Substitutions in an antibody Fv against an archaeal HMA domain-containing protein

The target was an HMA domain-containing protein from Archaea.

Target sequence: MEKTIRVSGMHCKSCEILLEDSISEIKGAKVLIADHKSGTIKVELEKESLTTDVKRAVEKEGYKVVN

Starting Fv, numbered sequentially along each chain: VH: EVQLVQSGAEVKKPGESLKISCKGSGYTFIDILIGWVRQMPGKGLEWMGIIYPDKGKIKYSPSFQGQVTISADKSITTAYLQWSSLKASDTAMYYCAREGSSTDPENPALWGQGTLVTVSS VL: DIVMTQTPLSSPVTLGQPASISCRSSQSVLDRNGINYLSWLQQRPGQPPRLLIYEASNKASGVPDRFSGSGAGTDFTLKISRVEAEDVGVYYCMQQFRLPVTFGGGTKVEIK

Structure prediction before any mutation:
């Protein structure tokens, strides 16, 4: 299933790439799009409960999940 | 003025360790990424890896993974490049470079002045 | 890895004449927002690299108007409309679309 998460604090292309690497460490999660210009990431998840794990990883990396 | 200031030139022997530094002035280490680039004598540029000091994230070029250590001390706004055992083939100029922000035009890309490392017996 | 190929390797130019440098990437560096993650660097003799152009066509601060960048996707060009003595050096293209960051082999601009 696909989820879009709004993220503030990405300011460059390398920010996207590094965040993608961090999310890829979550078993069952895959980054489809990371976009610092729009402040969004789109992920493919094996199950809905992984949404929380992805949001935690984003915040652990020092970015803010925006509602 | 925002600058990246690198440590001075080094003359070393094979097998010795070395740690060179790249110090940012002001707030260059807040929300910035620092890359390391090698330029062997008379050659082009080679990306070695990148560190995000504020977030603690590091990524190496596959060519340099396991060959060097990239680190940072954000309390003194400094990034480091480190060898545990130098080889003659490590003789090169080493640059640090900050990636520019695409959301804040007041934070452009910057390059340090370079650190010449000479390794010879 | 994205391979960056520059031509020519050397560009001897008469003062006041134009110079043109080509860079080709093995994969597109264009993102879905229409941004090409391609930069041009200048390295004057004995100096560190300096950013000239970012996102294919945007001049960095303090870069003279005689420098311009163009292109998209896999094909990019740096032009110097009228070469001056201070433009002598080696020019590199650089992609930051994917890691590892990769550079072209460089083009030496010199006065003949």

Binding was never measured, and every structure and outcome described here is a computed prediction.

The first variant changed heavy-chain E to D at position 99 and ranked worse than the starting design, which remained the baseline. E99, in CDR-H3, had rested against target C12 and hydrogen-bonded to both the side chain and backbone of target S14. With aspartate, the complex could not be modelled reliably. Since the charge was preserved, the shorter side chain probably lacked the necessary reach.

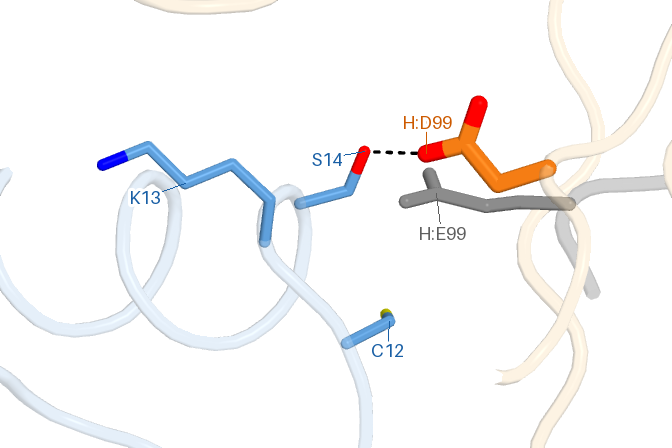
Heavy-chain E to D at position 99, with the old side chain in gray, the new one in orange, and target C12, K13 and S14 in blue. Dashes in these pictures mark polar contacts in a single prediction; the text follows the consensus of the predictions, so the two can differ.

Light-chain F to Y at position 97 left the ranking about the same and was not kept. Either ring at this CDR-L3 position lay against target K13, so the added hydroxyl seemed to offer little. Elsewhere, light-chain R32 lost its salt bridge to target D35.

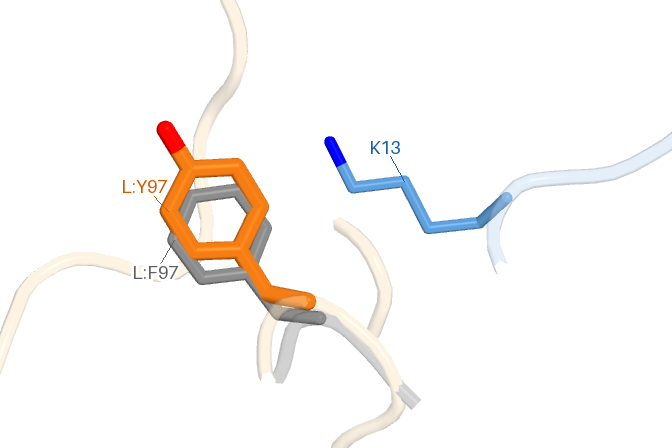
Light-chain F to Y at position 97, beside target K13.

Two light-chain substitutions together, N to W at position 33 and F to Q at position 97, ranked worse. In the baseline, N33 of CDR-L1 hydrogen-bonded to target D35 while F97 met target K13. The variant had no dependable placement on the target. A bulky indole may have suited the polar site poorly, but neither substitution could be blamed individually.

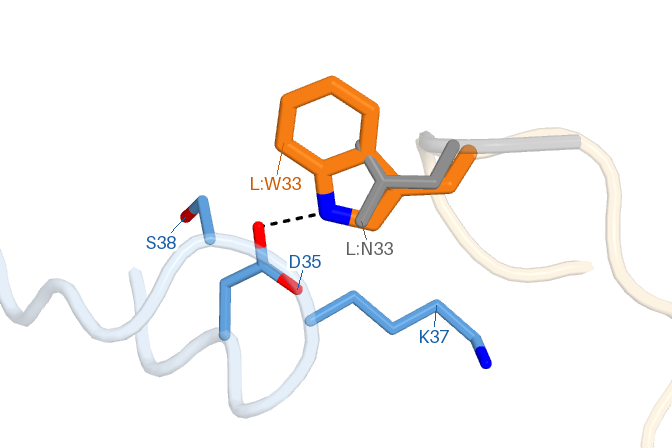
Light-chain N to W at position 33, with target D35, K37 and S38.

With heavy-chain E to S at position 99, the design ranked worse, and its binding geometry was uncertain. Serine can form hydrogen bonds, but it is short and uncharged, and presumably could not reproduce the hold of glutamate on target C12 and S14.

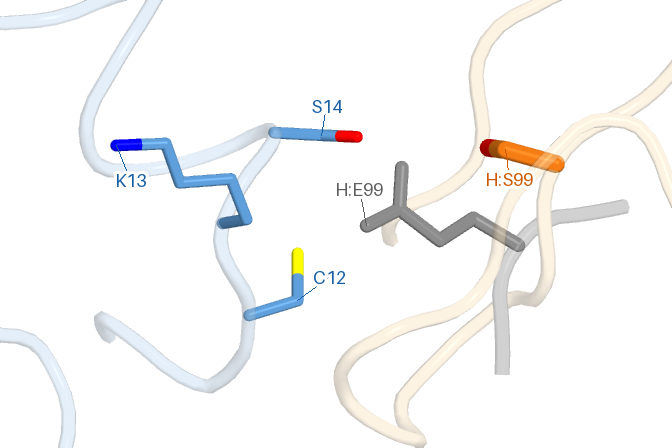
Heavy-chain E to S at position 99, with target C12, K13 and S14.

A variant combining heavy-chain E to K at position 99 and T to W at position 103 ranked far worse. It reversed the charge facing target S14 and put a large ring where T103 had only grazed target M10, H11 and H36. No trustworthy arrangement of the complex emerged, and this comparison could not divide the loss between the two CDR-H3 changes.

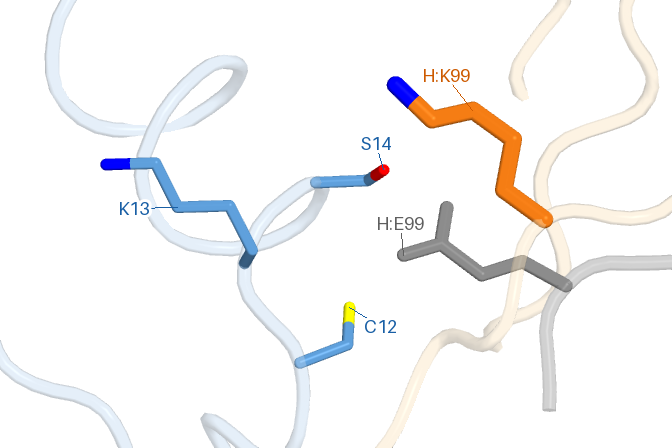
Heavy-chain E to K at position 99 in the double variant, with target C12, K13 and S14.

Heavy-chain S to N at position 101 made no appreciable difference to the ranking. The larger asparagine turned a glancing CDR-H3 contact with target H11 into closer packing, while the salt bridge between light-chain R32 and target D35 disappeared. The baseline kept its serine.

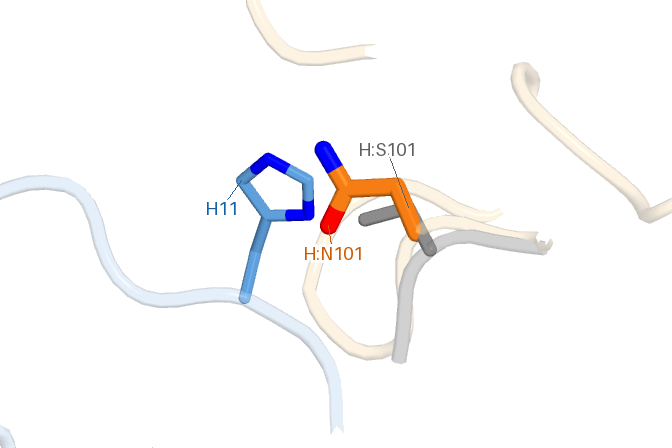
Heavy-chain S to N at position 101, beside target H11.

Made alone, heavy-chain E to K at position 99 ranked far worse, so the tryptophan was not needed for a large loss. The antibody again could not be placed with confidence. Target S14 lies near the start of a helix, where exposed backbone NH groups tend to favor a negative hydrogen-bond acceptor. The results for aspartate, serine and lysine together suggested that this site needed both the charge and the length of glutamate.

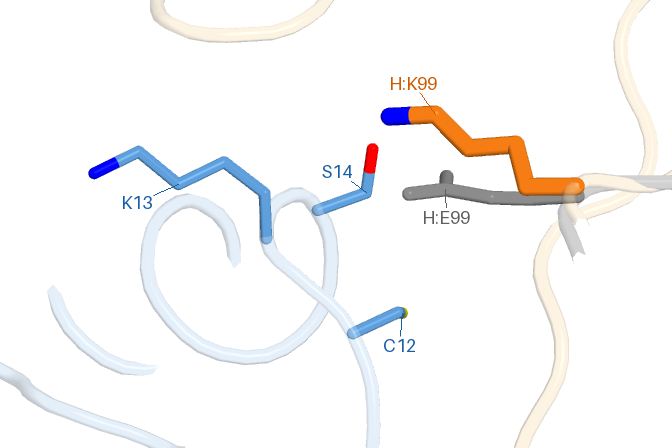
Heavy-chain E to K at position 99, with the variant laid onto the baseline pose near target C12, K13 and S14.

Heavy-chain Y to N at position 52, paired with S to T at position 102, ranked better, and both substitutions entered the baseline. Y52 in CDR-H2 had leaned on target L18, whereas N52 had no consistent partner. In CDR-H3, T102 packed against target H11, where S102 had hydrogen-bonded to the H11 backbone and to target H36. Heavy-chain L33 gained contact with target C15 and L18, and heavy-chain I50 also reached L18, although heavy-chain K55 left target Y63. Removing the ring may have let the aliphatic side chains settle against the helix, but the pair alone did not show which change mattered.

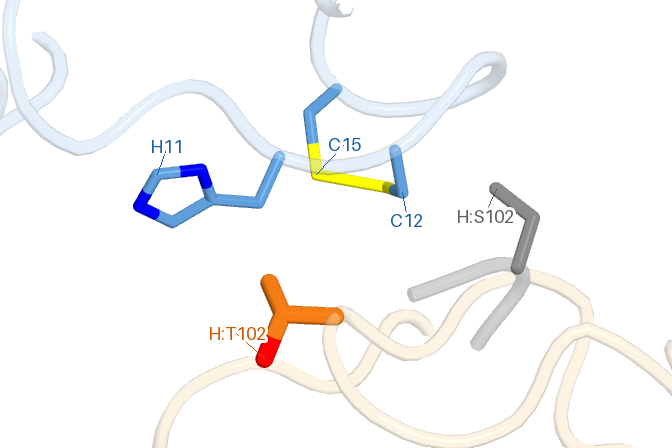
Heavy-chain S to T at position 102, with the previous binder laid onto the new pose near target H11, C12 and C15.

Changing heavy-chain K to N at position 57 gave a variant that ranked worse than this new baseline. The CDR-H2 lysine had stretched across target L18, D21 and E61, forming salt bridges with target D21 and E25 and a hydrogen bond with target S22. Asparagine touched and hydrogen-bonded to E61 alone. A long, positive side chain appeared to suit this acidic patch better than a short, neutral one.

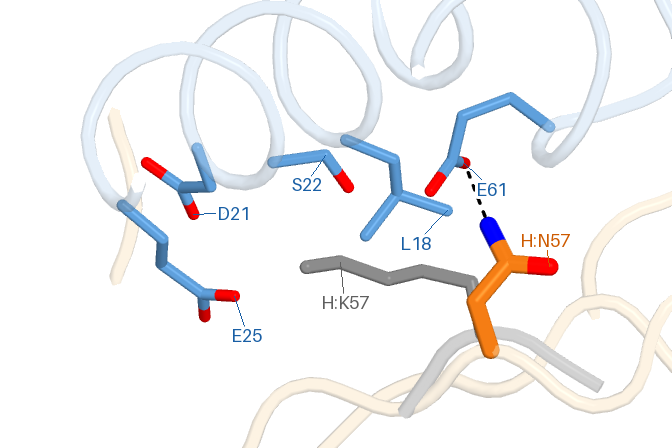
Heavy-chain K to N at position 57, with target L18, D21, S22, E25 and E61.

Light-chain F to N at position 97 ranked far better and was carried forward. Phenylalanine had pressed against target K13, while asparagine only brushed target K13 and I17. On the heavy chain, L33 gained contact with target C12 and K59 with target L18, K57 exchanged its salt bridge to target D21 for one to target E61, and I50 parted from target L18. Because tyrosine had ranked like phenylalanine, an aromatic ring here may have hindered the seating of the Fv. The local contacts did not themselves explain so large a gain.

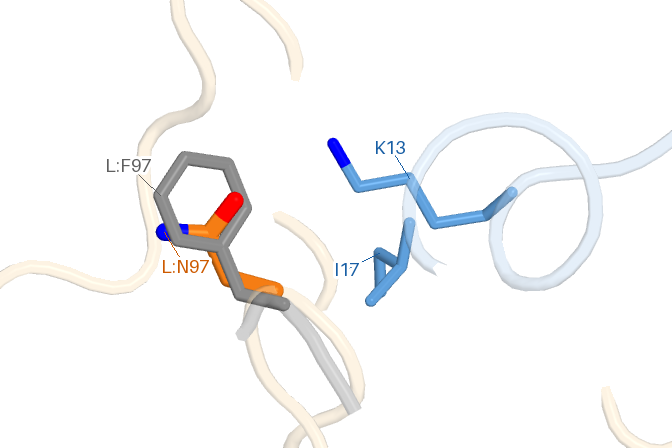
Light-chain F to N at position 97, with target K13 and I17.

The variant with heavy-chain K to S at position 55 ranked better and became the baseline. The CDR-H2 lysine had lain against target E61 and G62 without forming a salt bridge. Serine kept contact with E61 and added a hydrogen bond, suggesting that a short donor fitted better than a long cation. Heavy-chain I50 returned to target L18, and heavy-chain K57 moved its salt bridge from E61 back to target D21. Meanwhile, heavy-chain T102 lost a hydrogen bond to the backbone of target H11.

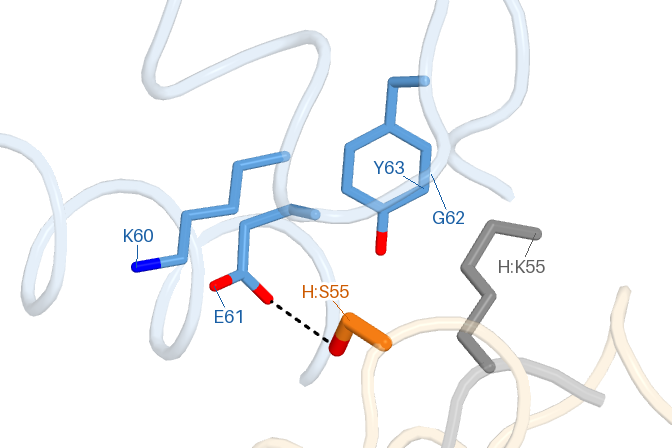
Heavy-chain K to S at position 55, with target K60, E61, G62 and Y63.

Heavy-chain N to Y at position 52, a return to the starting residue, ranked worse. By this stage N52 hydrogen-bonded to the backbone of target E61. Tyrosine instead lay against target Y63, and the bond from heavy-chain S55 to E61 was lost, as was the packing of heavy-chain K57 on target D21. A new contact between heavy-chain T102 and target K37 apparently did not make up for the disturbed polar network.

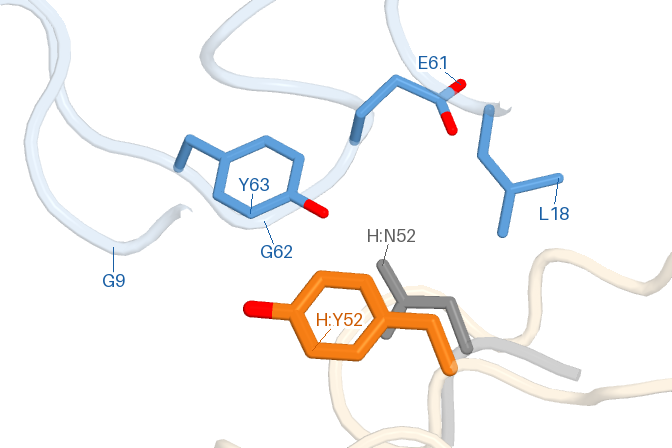
Heavy-chain N to Y at position 52, with target G9, L18, E61, G62 and Y63.

When heavy-chain I to V at position 50 was combined with light-chain R to N at position 32, the result ranked worse. Valine preserved the contact with target L18. In CDR-L1, arginine had formed a salt bridge with target E20 and a hydrogen bond to the backbone of target L32, whereas asparagine merely skimmed target I33. Light-chain N33 switched its hydrogen bond from the target A34 backbone to target D35, and light-chain Y37 gained contact with target H36. Losing arginine was a plausible cause, though its effect was not isolated.

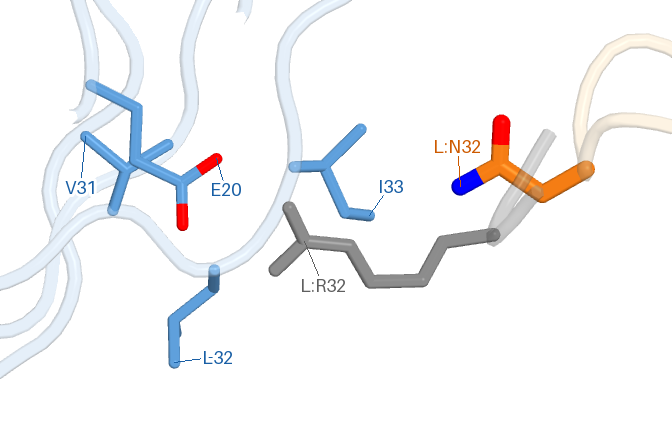
Light-chain R to N at position 32, with target E20, V31, L32 and I33.

Heavy-chain T to S at position 102 ranked about level with the baseline, which retained threonine. Both residues hydrogen-bonded to target H36, and serine added bonds to the backbone of target H11 without evident benefit. Taken with the tyrosine reversal, this pointed to position 52 as the likelier source of the earlier paired gain.

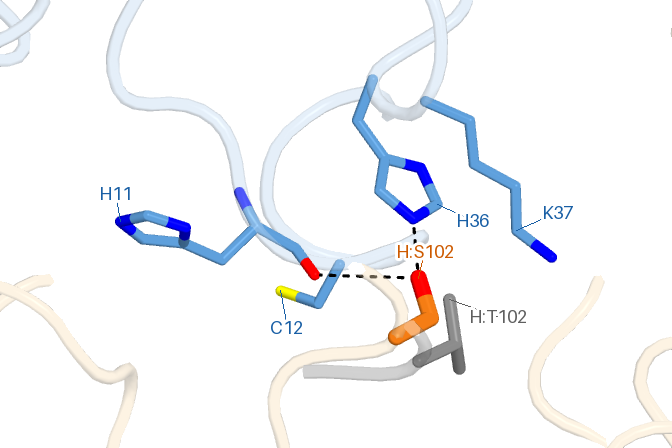
Heavy-chain T to S at position 102, with target H11, C12, H36 and K37.

With heavy-chain N to T at position 52, the design ranked worse. Threonine made only faint contact with target L18 and E61, and the hydrogen bonds to E61 from heavy-chain positions 52 and 55 both vanished. Heavy-chain L33 also left target C12, and contact with target K37 passed from heavy-chain T103 to T102. Being small and polar was apparently insufficient without the reach and geometry of the asparagine amide.

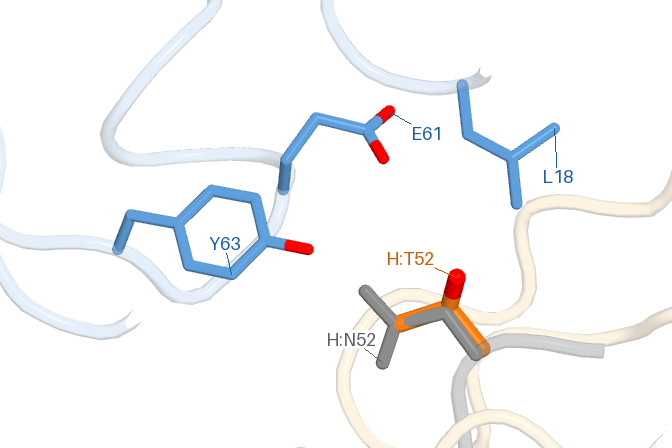
Heavy-chain N to T at position 52, with target L18, E61 and Y63.

The best design overall carried heavy-chain Y to N at position 52, K to S at position 55 and S to T at position 102, with light-chain F to N at position 97. It ranked far better than the start, and its interface was predicted with confidence.

Final Fv: VH: EVQLVQSGAEVKKPGESLKISCKGSGYTFIDILIGWVRQMPGKGLEWMGIINPDSGKIKYSPSFQGQVTISADKSITTAYLQWSSLKASDTAMYYCAREGSTTDPENPALWGQGTLVTVSS VL: DIVMTQTPLSSPVTLGQPASISCRSSQSVLDRNGINYLSWLQQRPGQPPRLLIYEASNKASGVPDRFSGSGAGTDFTLKISRVEAEDVGVYYCMQQNRLPVTFGGGTKVEIK

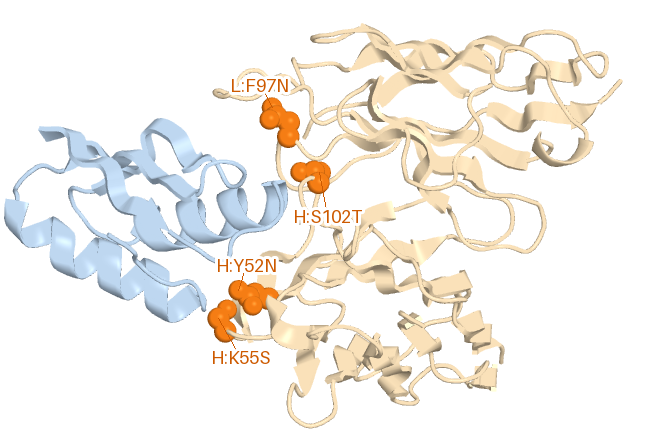
The whole final complex, with the target in pale blue, the binder in pale orange and the side chains that differ from the start as orange spheres.

For this target, the predictions favored a heavy chain with glutamate at position 99 facing target C12 and S14, and aliphatic residues at positions 33 and 50 against target L18. They preferred asparagine at heavy-chain position 52 and serine at 55 as hydrogen-bond partners for target E61, and a long, positive side chain at 57, which joined heavy-chain K59 at target D21. Heavy-chain position 102 accepted either serine or threonine.

On the light chain, they favored asparagine over an aromatic ring at position 97. The preferred interface also paired light-chain D31, R32 and E55 with the opposite charges of target K13, E20 and K37, respectively, and light-chain N33 with the target A34 backbone, although none of these was tested alone. The changes to avoid, by prediction, were shortening heavy-chain E99 or reversing its charge, trading heavy-chain K57 for a short neutral residue, and placing tyrosine or threonine at heavy-chain position 52.